# Mutating a nanobody against a Bacillales GNAT family protein

The target, a GNAT family protein from Bacillales: MILLKDISKKDIMVINGWRNDFELIHLLVAPFRYINLETDEAWFDQYMRNKSSQVRCGIWLKDQEKLIGVVNLINIDNVSRNAEFSIMIGDQDYHNKGIGTLATQLILNHAFVHLNLHRIHLTVLDYNFPAIRLYEKVGFQKEGVLREAIFKDGEYRNVIQFSILKKDFLKGI

The starting nanobody, numbered sequentially along its chain: DVQLQESGGGLVQAGGSLRLSCAASGSLSSFDFVGWWRQAPGKEREFVARIDSRGGTYLADSVKGRFTISIDSAENTLALQMNRLKPEDTAVYYCFALGYHLYWGQGTQVTVSS

The two are predicted to dock like this:
């Protein structure tokens, strides 16, 4: 059983550890950087001042009270009613166990039902096959390929654009 | 922590009817959606029917006109009335409830013989 909770300052040390984990970041669009804790603490202070345009949740194992990932809606557009989705399961012991799918379904229900958003989009590296399978299973639809859009670990990589509309999500639940 | 328990599955002849029930340990009316999915052997789980928090009902095209979904608020149970059953309705039927959490039941087998 998992819970989503707004991230708090106490979570930042764990999240910072994940952002410095090359094997994890290799799967994500963001470039790998050495990032000290103070940088992420400063980011959190800014997040606290600018919450209206984003939702950032920790993914928690209920029974263990353990933070294992993050799932986000960012750049919420109040006119066009859309946002960008991202997810990171930071604890590798919980990869490929359906947690990503469940967390994605929960945040999308929040987006479409609680926040009345219309469209959620994401980008994913073309070699991140587990994430691509997850997004297709949940009902995301491929919109295109951004050719060699990201320099990642010494190579230029394609990025795939996906989106899901409220009606698509409702069909899949 | 909400527990969902399905009942009412079984073997039925084509053209027959079954009524599935889902008992919940917490209030079903508190969820954004409650409903049913099914999974036939060798196939992906597929949507059957749901009720939203305003009482709106939604059914898959394949079951419209044959299945009815309802909530008994007094008994706190979700029901799926399945009429004019076909062999292709054979599946394990799962109850679900979605809100701040997503809960699934353990499933009940429905088998429709020709």
């Amino acid at each position: 059983m998992i819970l989503l909770k707004d991230i708090s300052k106490k979570d930042i040390m764990v999240i910072n550890g994940w952002r410095n984990d090359f094997e994890l970041i290799h799967l994500l669009v963001a470039p790998f950087r050495y990032i000290n804790l103070e940088t992420d603490e400063a980011w959190f202070d800014q997040y606290m001042r600018n919450k209206s345009s984003q939702v950032r949740c920790g993914i928690w194992l209920k029974d263990q009270e353990k933070l294992i990932g993050v799932v986000n809606l960012i750049n919420i557009d109040n006119v066009s009613r859309n946002a960008e989705f991202s997810i990171m399961i930071g604890d590798q012991d919980y990869h490929n166990k359906g947690i990503g799918t469940l967390a994605t379904q929960l945040i999308l229900n929040h987006a479409f039902v609680h926040l009345n958003l219309h469209r959620i989009h994401l980008t994913v590296l073309d070699y991140n096959f587990p994430a691509i399978r997850l997004y297709e299973k949940v009902g995301f639809q491929k919109e295109g390929v951004l050719r060699e859009a990201i320099f990642k670990d010494g190579e230029y990589r394609n990025v795939i654009q996906f989106s899901i509309l409220k009606k698509d999500f409702l069909k899949g639940i | 922590d909400v527990q969902l328990q399905e009942s009412g599955g079984g073997l039925v002849q084509a053209g027959g009817s079954l009524r599935l029930s889902c008992a919940a340990s917490g209030s079903l009316s508190s969820f954004d959606f409650v409903g049913w999915w099914r999974q036939a052997p060798g196939k992906e789980r597929e949507f059957v029917a749901r009720i939203d928090s305003r009482g709106g009902t939604y059914l898959a095209d394949s079951v419209k006109g044959r299945f009815t979904i309802s909530i008994d608020s007094a008994e706190n149970t979700l029901a799926l009335q399945m009429n004019r059953l076909k062999p292709e309705d054979t599946a394990v039927y799962y109850c679900f409830a979605l809100g701040y959490h997503l809960y699934w039941g353990q499933g009940t087998q429905v088998t429709v013989s020709s």

Every structure and binding effect described here is a computational prediction, not a measurement.

## 1. Candidate L98→Q

Q: Would L98→Q disrupt binding to the target?

A: Yes, binding is predicted to suffer. In the binder's CDR3, L98 packs against target N109 and I173. With glutamine, no reliable pose emerges, perhaps because a polar amide is a poor partner for the greasy I173.

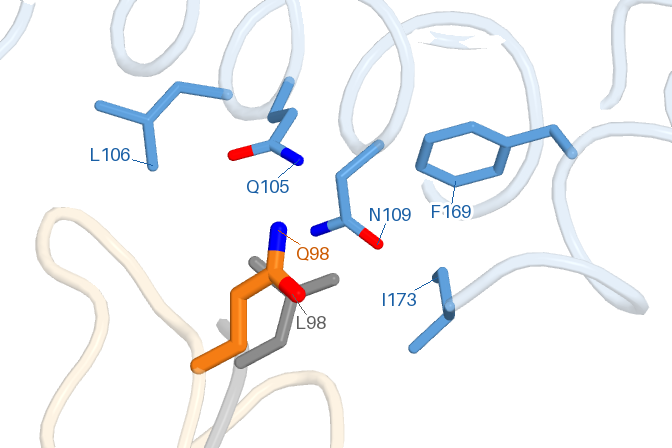
L98→Q near target N109 and I173, with the old side chain gray, the new one orange and target residues blue. Only one of the repeated predictions is pictured each time, with dashes for its possible hydrogen bonds; the discussion ignores those that don't recur across predictions.

## 2. Candidate F33→L

Q: Does F33→L make this a weaker binder?

A: Yes, a weaker one, by prediction. The CDR1 ring rests on target V113, L170 and I173. Leucine leaves the pose uncertain and may be too small to cover this hydrophobic patch.

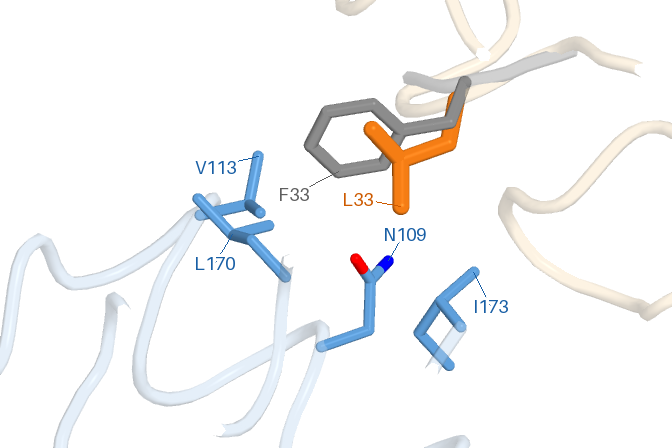
F33→L beside target V113, L170 and I173.

## 3. Candidate H101→A

Q: Would H101→A hurt how this binder sticks?

A: No, it should help a great deal, and it becomes the running best. The CDR3 histidine leans on target L3, while alanine only grazes target L106. Binder D32 picks up packing against target H114 as binder Y100 loses it. These contacts hardly explain the gain, though shedding bulk may let the loop settle.

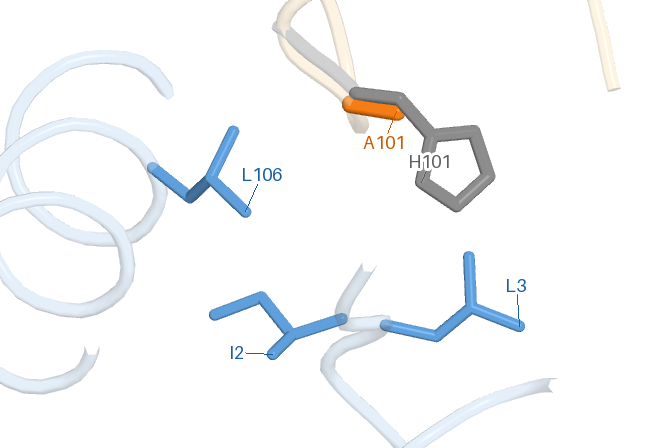
H101→A with target I2, L3 and L106.

## 4. Candidate L98→V

Q: True or false: L98→V would outperform the running best.

A: False, it is expected to underperform badly, with no dependable pose. Valine is hydrophobic but shorter than leucine, so it may fail to span target N109 and I173.

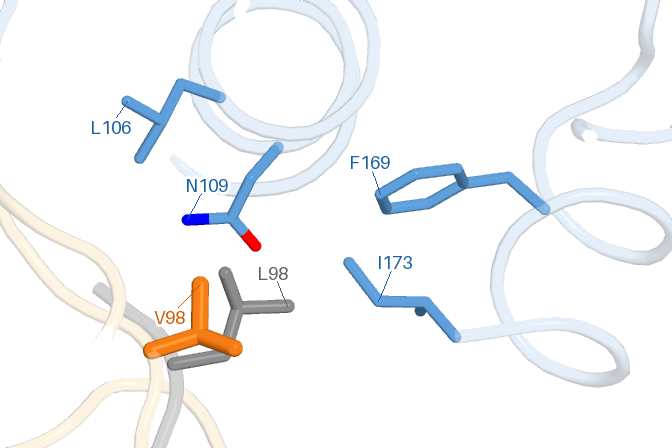
L98→V among target L106, N109, F169 and I173.

## 5. Candidate R50→N

Q: How would you describe the impact of R50→N on binding?

A: Strongly negative, according to the prediction. From CDR2, R50 packs on target L170 and hydrogen-bonds to its backbone. The asparagine variant cannot be placed with confidence, plausibly because the short, neutral side chain lacks the reach and charge.

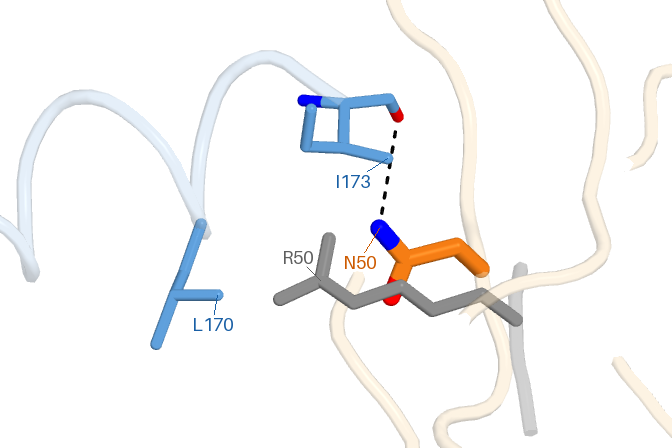
R50→N near target L170 and I173.

## 6. Candidate L102→F

Q: Would the binder mutation L102→F disrupt binding?

A: No, it enhances predicted binding and is carried forward. This CDR3 leucine touches the target's own L102. Phenylalanine keeps that contact and adds target Q105, while binder W104 also comes to rest on target L102. The broader ring probably covers more of the helix.

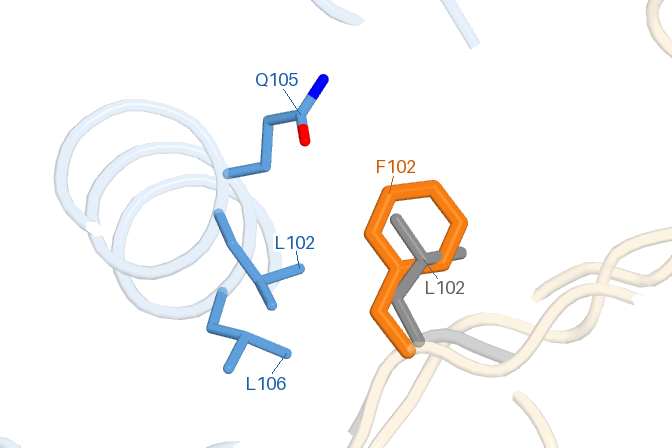
Binder L102→F against target L102, Q105 and L106.

## 7. Candidate Y103→M

Q: Might Y103→M leave us with a weaker binder?

A: Not weaker, just about equivalent in the prediction, so the running best stands. Either side chain packs on target M1, suggesting this CDR3 position needs no ring. Elsewhere, binder W37 shifts its packing from target I173 to L102, binder L98 reaches target L106, and binder E44 forms a salt bridge with target K137, all for no clear gain.

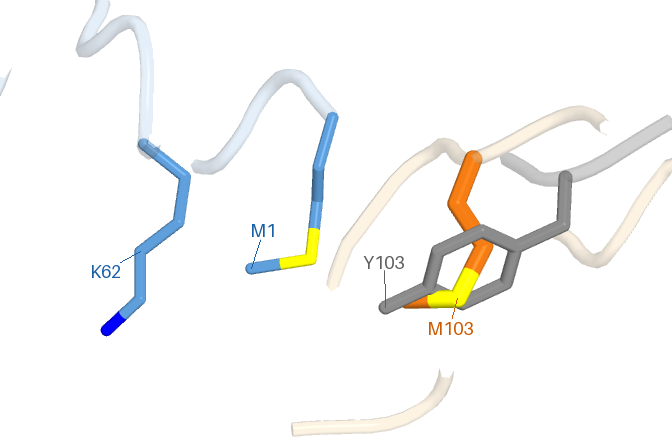
Y103→M with target M1 and K62.

## 8. Candidate L98→D

Q: Would L98→D hurt the binder's hold on the target?

A: Yes, it's predicted to hurt badly, and the pose becomes unreliable. Replacing leucine's contact with target N109 and I173 by a short, charged side chain would likely cost both packing and favorable contact with water.

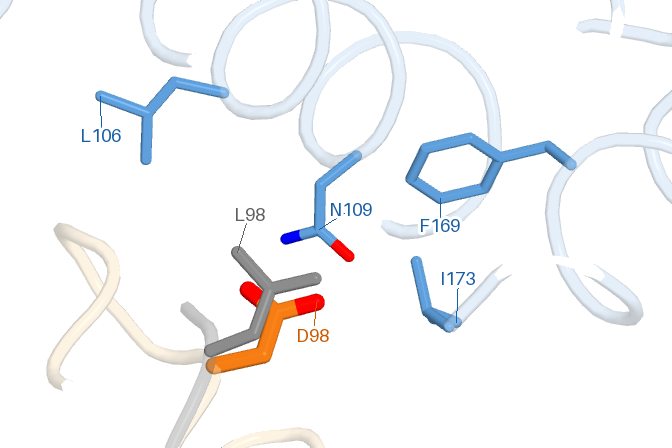
L98→D laid onto the earlier design's pose, near target N109 and I173.

## 9. Candidate F102→D

Q: True or false: F102→D would beat the running best.

A: False, it should fall far behind. The ring lies on target L102 and Q105, whereas aspartate yields no trustworthy pose. A small acid presumably cannot replace that broad nonpolar surface.

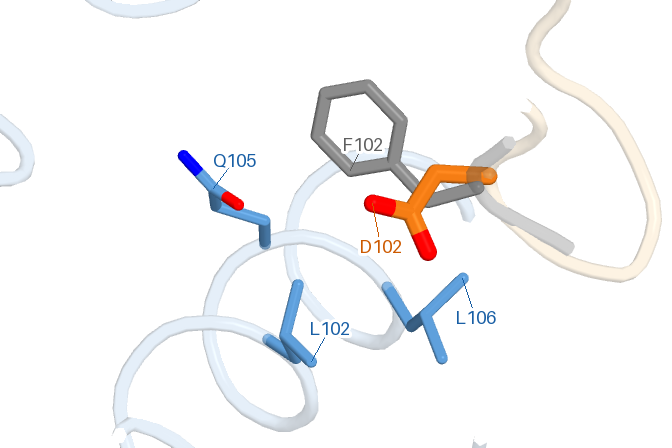
Binder F102→D beside target L102, Q105 and L106.

## 10. Candidate D32→R

Q: What impact does D32→R have on binding?

A: A very negative one, most likely. In CDR1, D32 hydrogen-bonds to target N109 and H114 and packs on V113 and H114. Arginine leaves the docking unresolved. It is longer, oppositely charged and a hydrogen-bond donor, so it probably cannot reproduce those bonds.

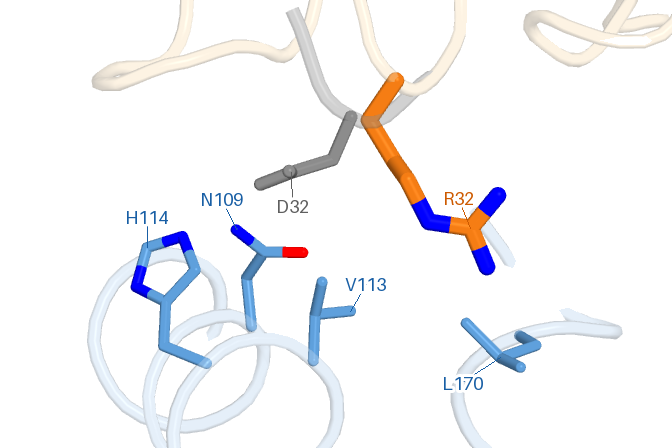
D32→R near target N109, V113 and H114.

## 11. Candidate L98→M

Q: Would L98→M disrupt binding?

A: Yes, modelled binding weakens. Methionine keeps leucine's contacts with target N109 and I173 and even adds F169, so the contacts don't explain the loss. Its more flexible chain may be costlier to hold in place.

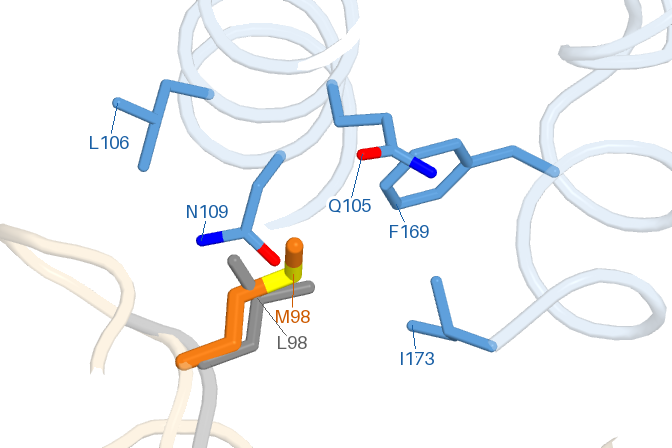
L98→M among target N109, F169 and I173.

## 12. Candidate G99→A

Q: Can you tell me whether G99→A weakens this binder?

A: Yes, it is predicted to be much weaker. The CDR3 glycine brushes target L106 and N109, and alanine brushes N109 and H114. Binder F102 gains target L106, but binder L98 loses target I173 and binder W104 loses target L102. The added methyl may push the loop out of position.

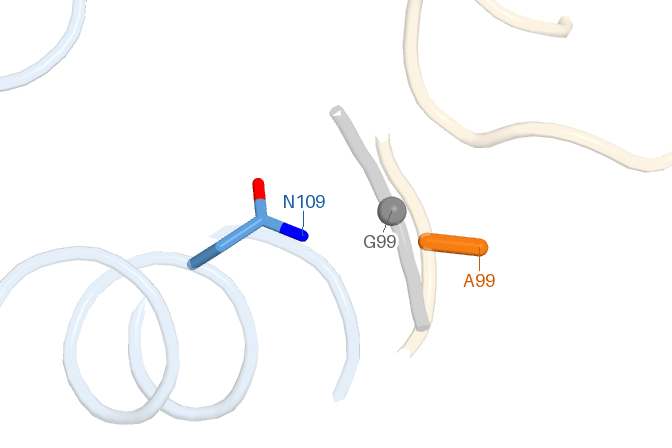
G99→A next to target N109.

## 13. Candidate F102→R

Q: Would F102→R hurt how the binder sticks?

A: Yes, it's expected to hurt severely. Arginine still touches target L102 and swaps packing on target Q105 for a hydrogen bond. Meanwhile, binder D32 stops packing on target H114, and binder W104 on target L102. The new bond apparently cannot make up for the ring.

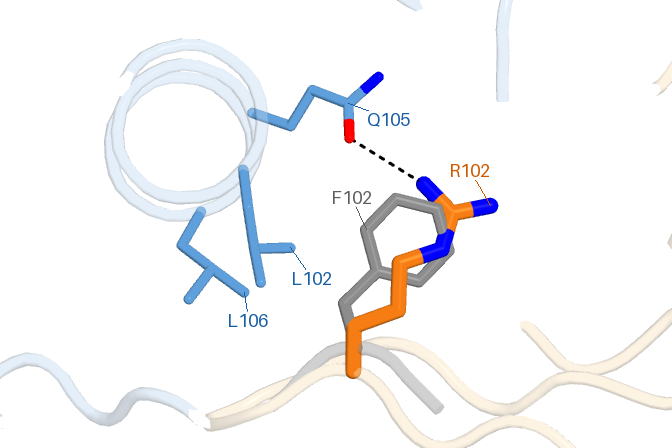
Binder F102→R with target L102, Q105 and L106.

## 14. Candidate D32→S/F33→W/F96→Y/F102→I

Q: True or false: D32→S/F33→W/F96→Y/F102→I would outperform the running best.

A: False, it is predicted to do far worse, with no credible pose. The mutations alter D32's hydrogen bonding to target N109 and H114, enlarge the ring on target V113 and L170, add a hydroxyl to the CDR3 ring on target I173, and remove the ring on target L102. None can be blamed individually.

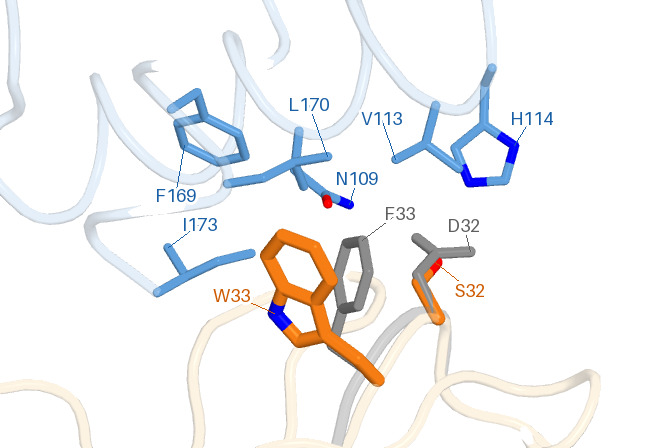
F33→W and D32→S laid onto the earlier design's pose, near target N109, V113, H114 and L170.

## 15. Candidate R50→K

Q: How would you describe the effect of R50→K?

A: Positive, most likely, making this the running best. Lysine keeps arginine's packing and backbone hydrogen bond at target L170, and also bonds to the backbone of F169 and G172. Its compact charged tip may fit better among these carbonyls.

Binder F47 gains target K171 and G172, and binder E44 pairs with target K137. Binder F33 and F102 lose their packing on target I173 and L102, respectively.

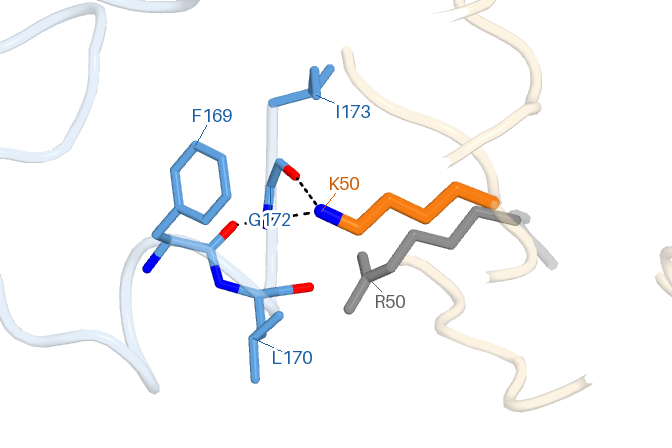
R50→K with target F169, L170, G172 and I173.

## 16. Candidate R54→K/Y58→A/L98→I/Y103→M

Q: Would R54→K/Y58→A/L98→I/Y103→M disrupt binding?

A: No, computed binding improves, and all four mutations are kept. In CDR2, position 54 makes no lasting contact either way, while A58 only skims target L170 and K171, where tyrosine packed on L170. I98 adds target L106 to leucine's N109 and I173, and M103 stays on target M1.

Binder F33 and K50 gain packing on target I173, and binder W37 shifts from it to target L102. Binder F47 loses target K171, and K50 its bond to target F169. No single mutation earns the credit, and Y103→M alone made little difference earlier.

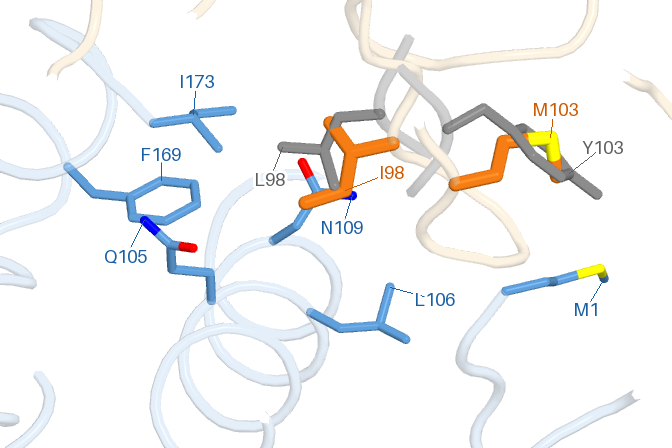
L98→I and Y103→M with target M1, L106, N109 and I173.

## 17. Candidate F102→L

Q: Does F102→L make this a weaker binder?

A: Yes, far weaker by prediction. Here F102 packs on target L102, Q105, L106 and I173 and shares a backbone hydrogen bond with target I2. Leucine keeps the helix contacts but loses I173 and I2. Binder W37, F47 and A101 also lose target L102, G172 and M1, respectively, so the ring may brace the wider interface.

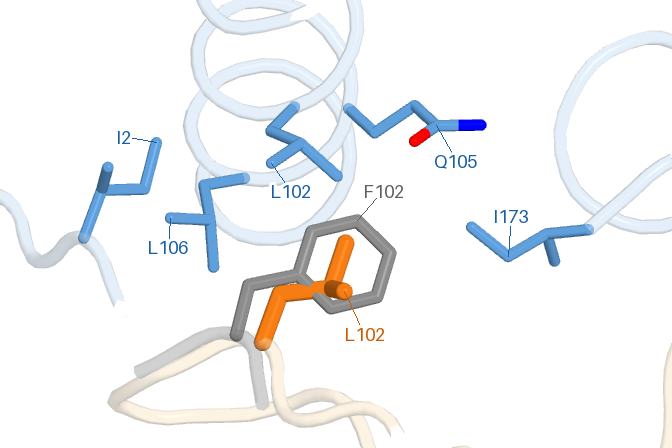
Binder F102→L among target I2, L102, Q105, L106 and I173.

## The resulting design

The best design overall is candidate 16, carrying R50→K/R54→K/Y58→A/L98→I/H101→A/L102→F/Y103→M. It has a confidently modelled interface and is predicted to bind far better than the start.

Its sequence: DVQLQESGGGLVQAGGSLRLSCAASGSLSSFDFVGWWRQAPGKEREFVAKIDSKGGTALADSVKGRFTISIDSAENTLALQMNRLKPEDTAVYYCFAIGYAFMWGQGTQVTVSS

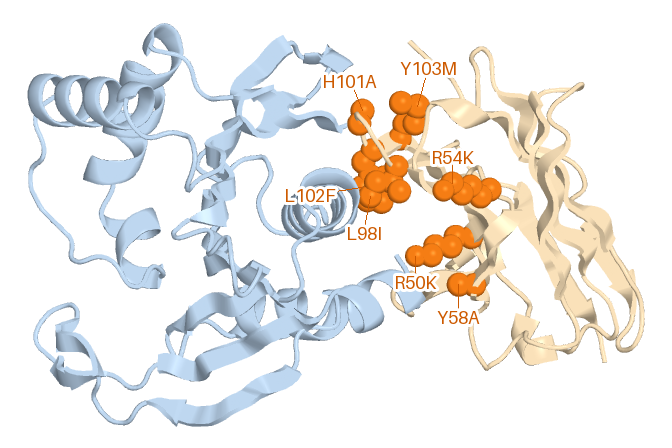
The final complex, with the target pale blue, the binder pale orange and side chains that differ from the start as orange spheres.

## What this target wants

The predictions favor hydrophobic cover for the target's C-terminal I173, supplied by binder F33, F47, F96, I98 and F102, and for its helix face at L102, Q105 and L106. They prefer phenylalanine at binder positions 33 and 102, and leucine or isoleucine at 98, though isoleucine appears only alongside other mutations.

The favored polar anchors are binder D32, bonding to target N109 and H114, and a long positive side chain at 50, preferably lysine, bonding to the backbone of target L170. Small residues suit the CDR3 loop, with glycine at 99 and alanine at 101. Position 103 accepts tyrosine or methionine against target M1.

The predictions argue against polar, shorter or more flexible side chains at binder position 98, charge at 102, leucine in place of the rings at 33 and 102, arginine at 32, asparagine at 50 and even an added methyl at 99.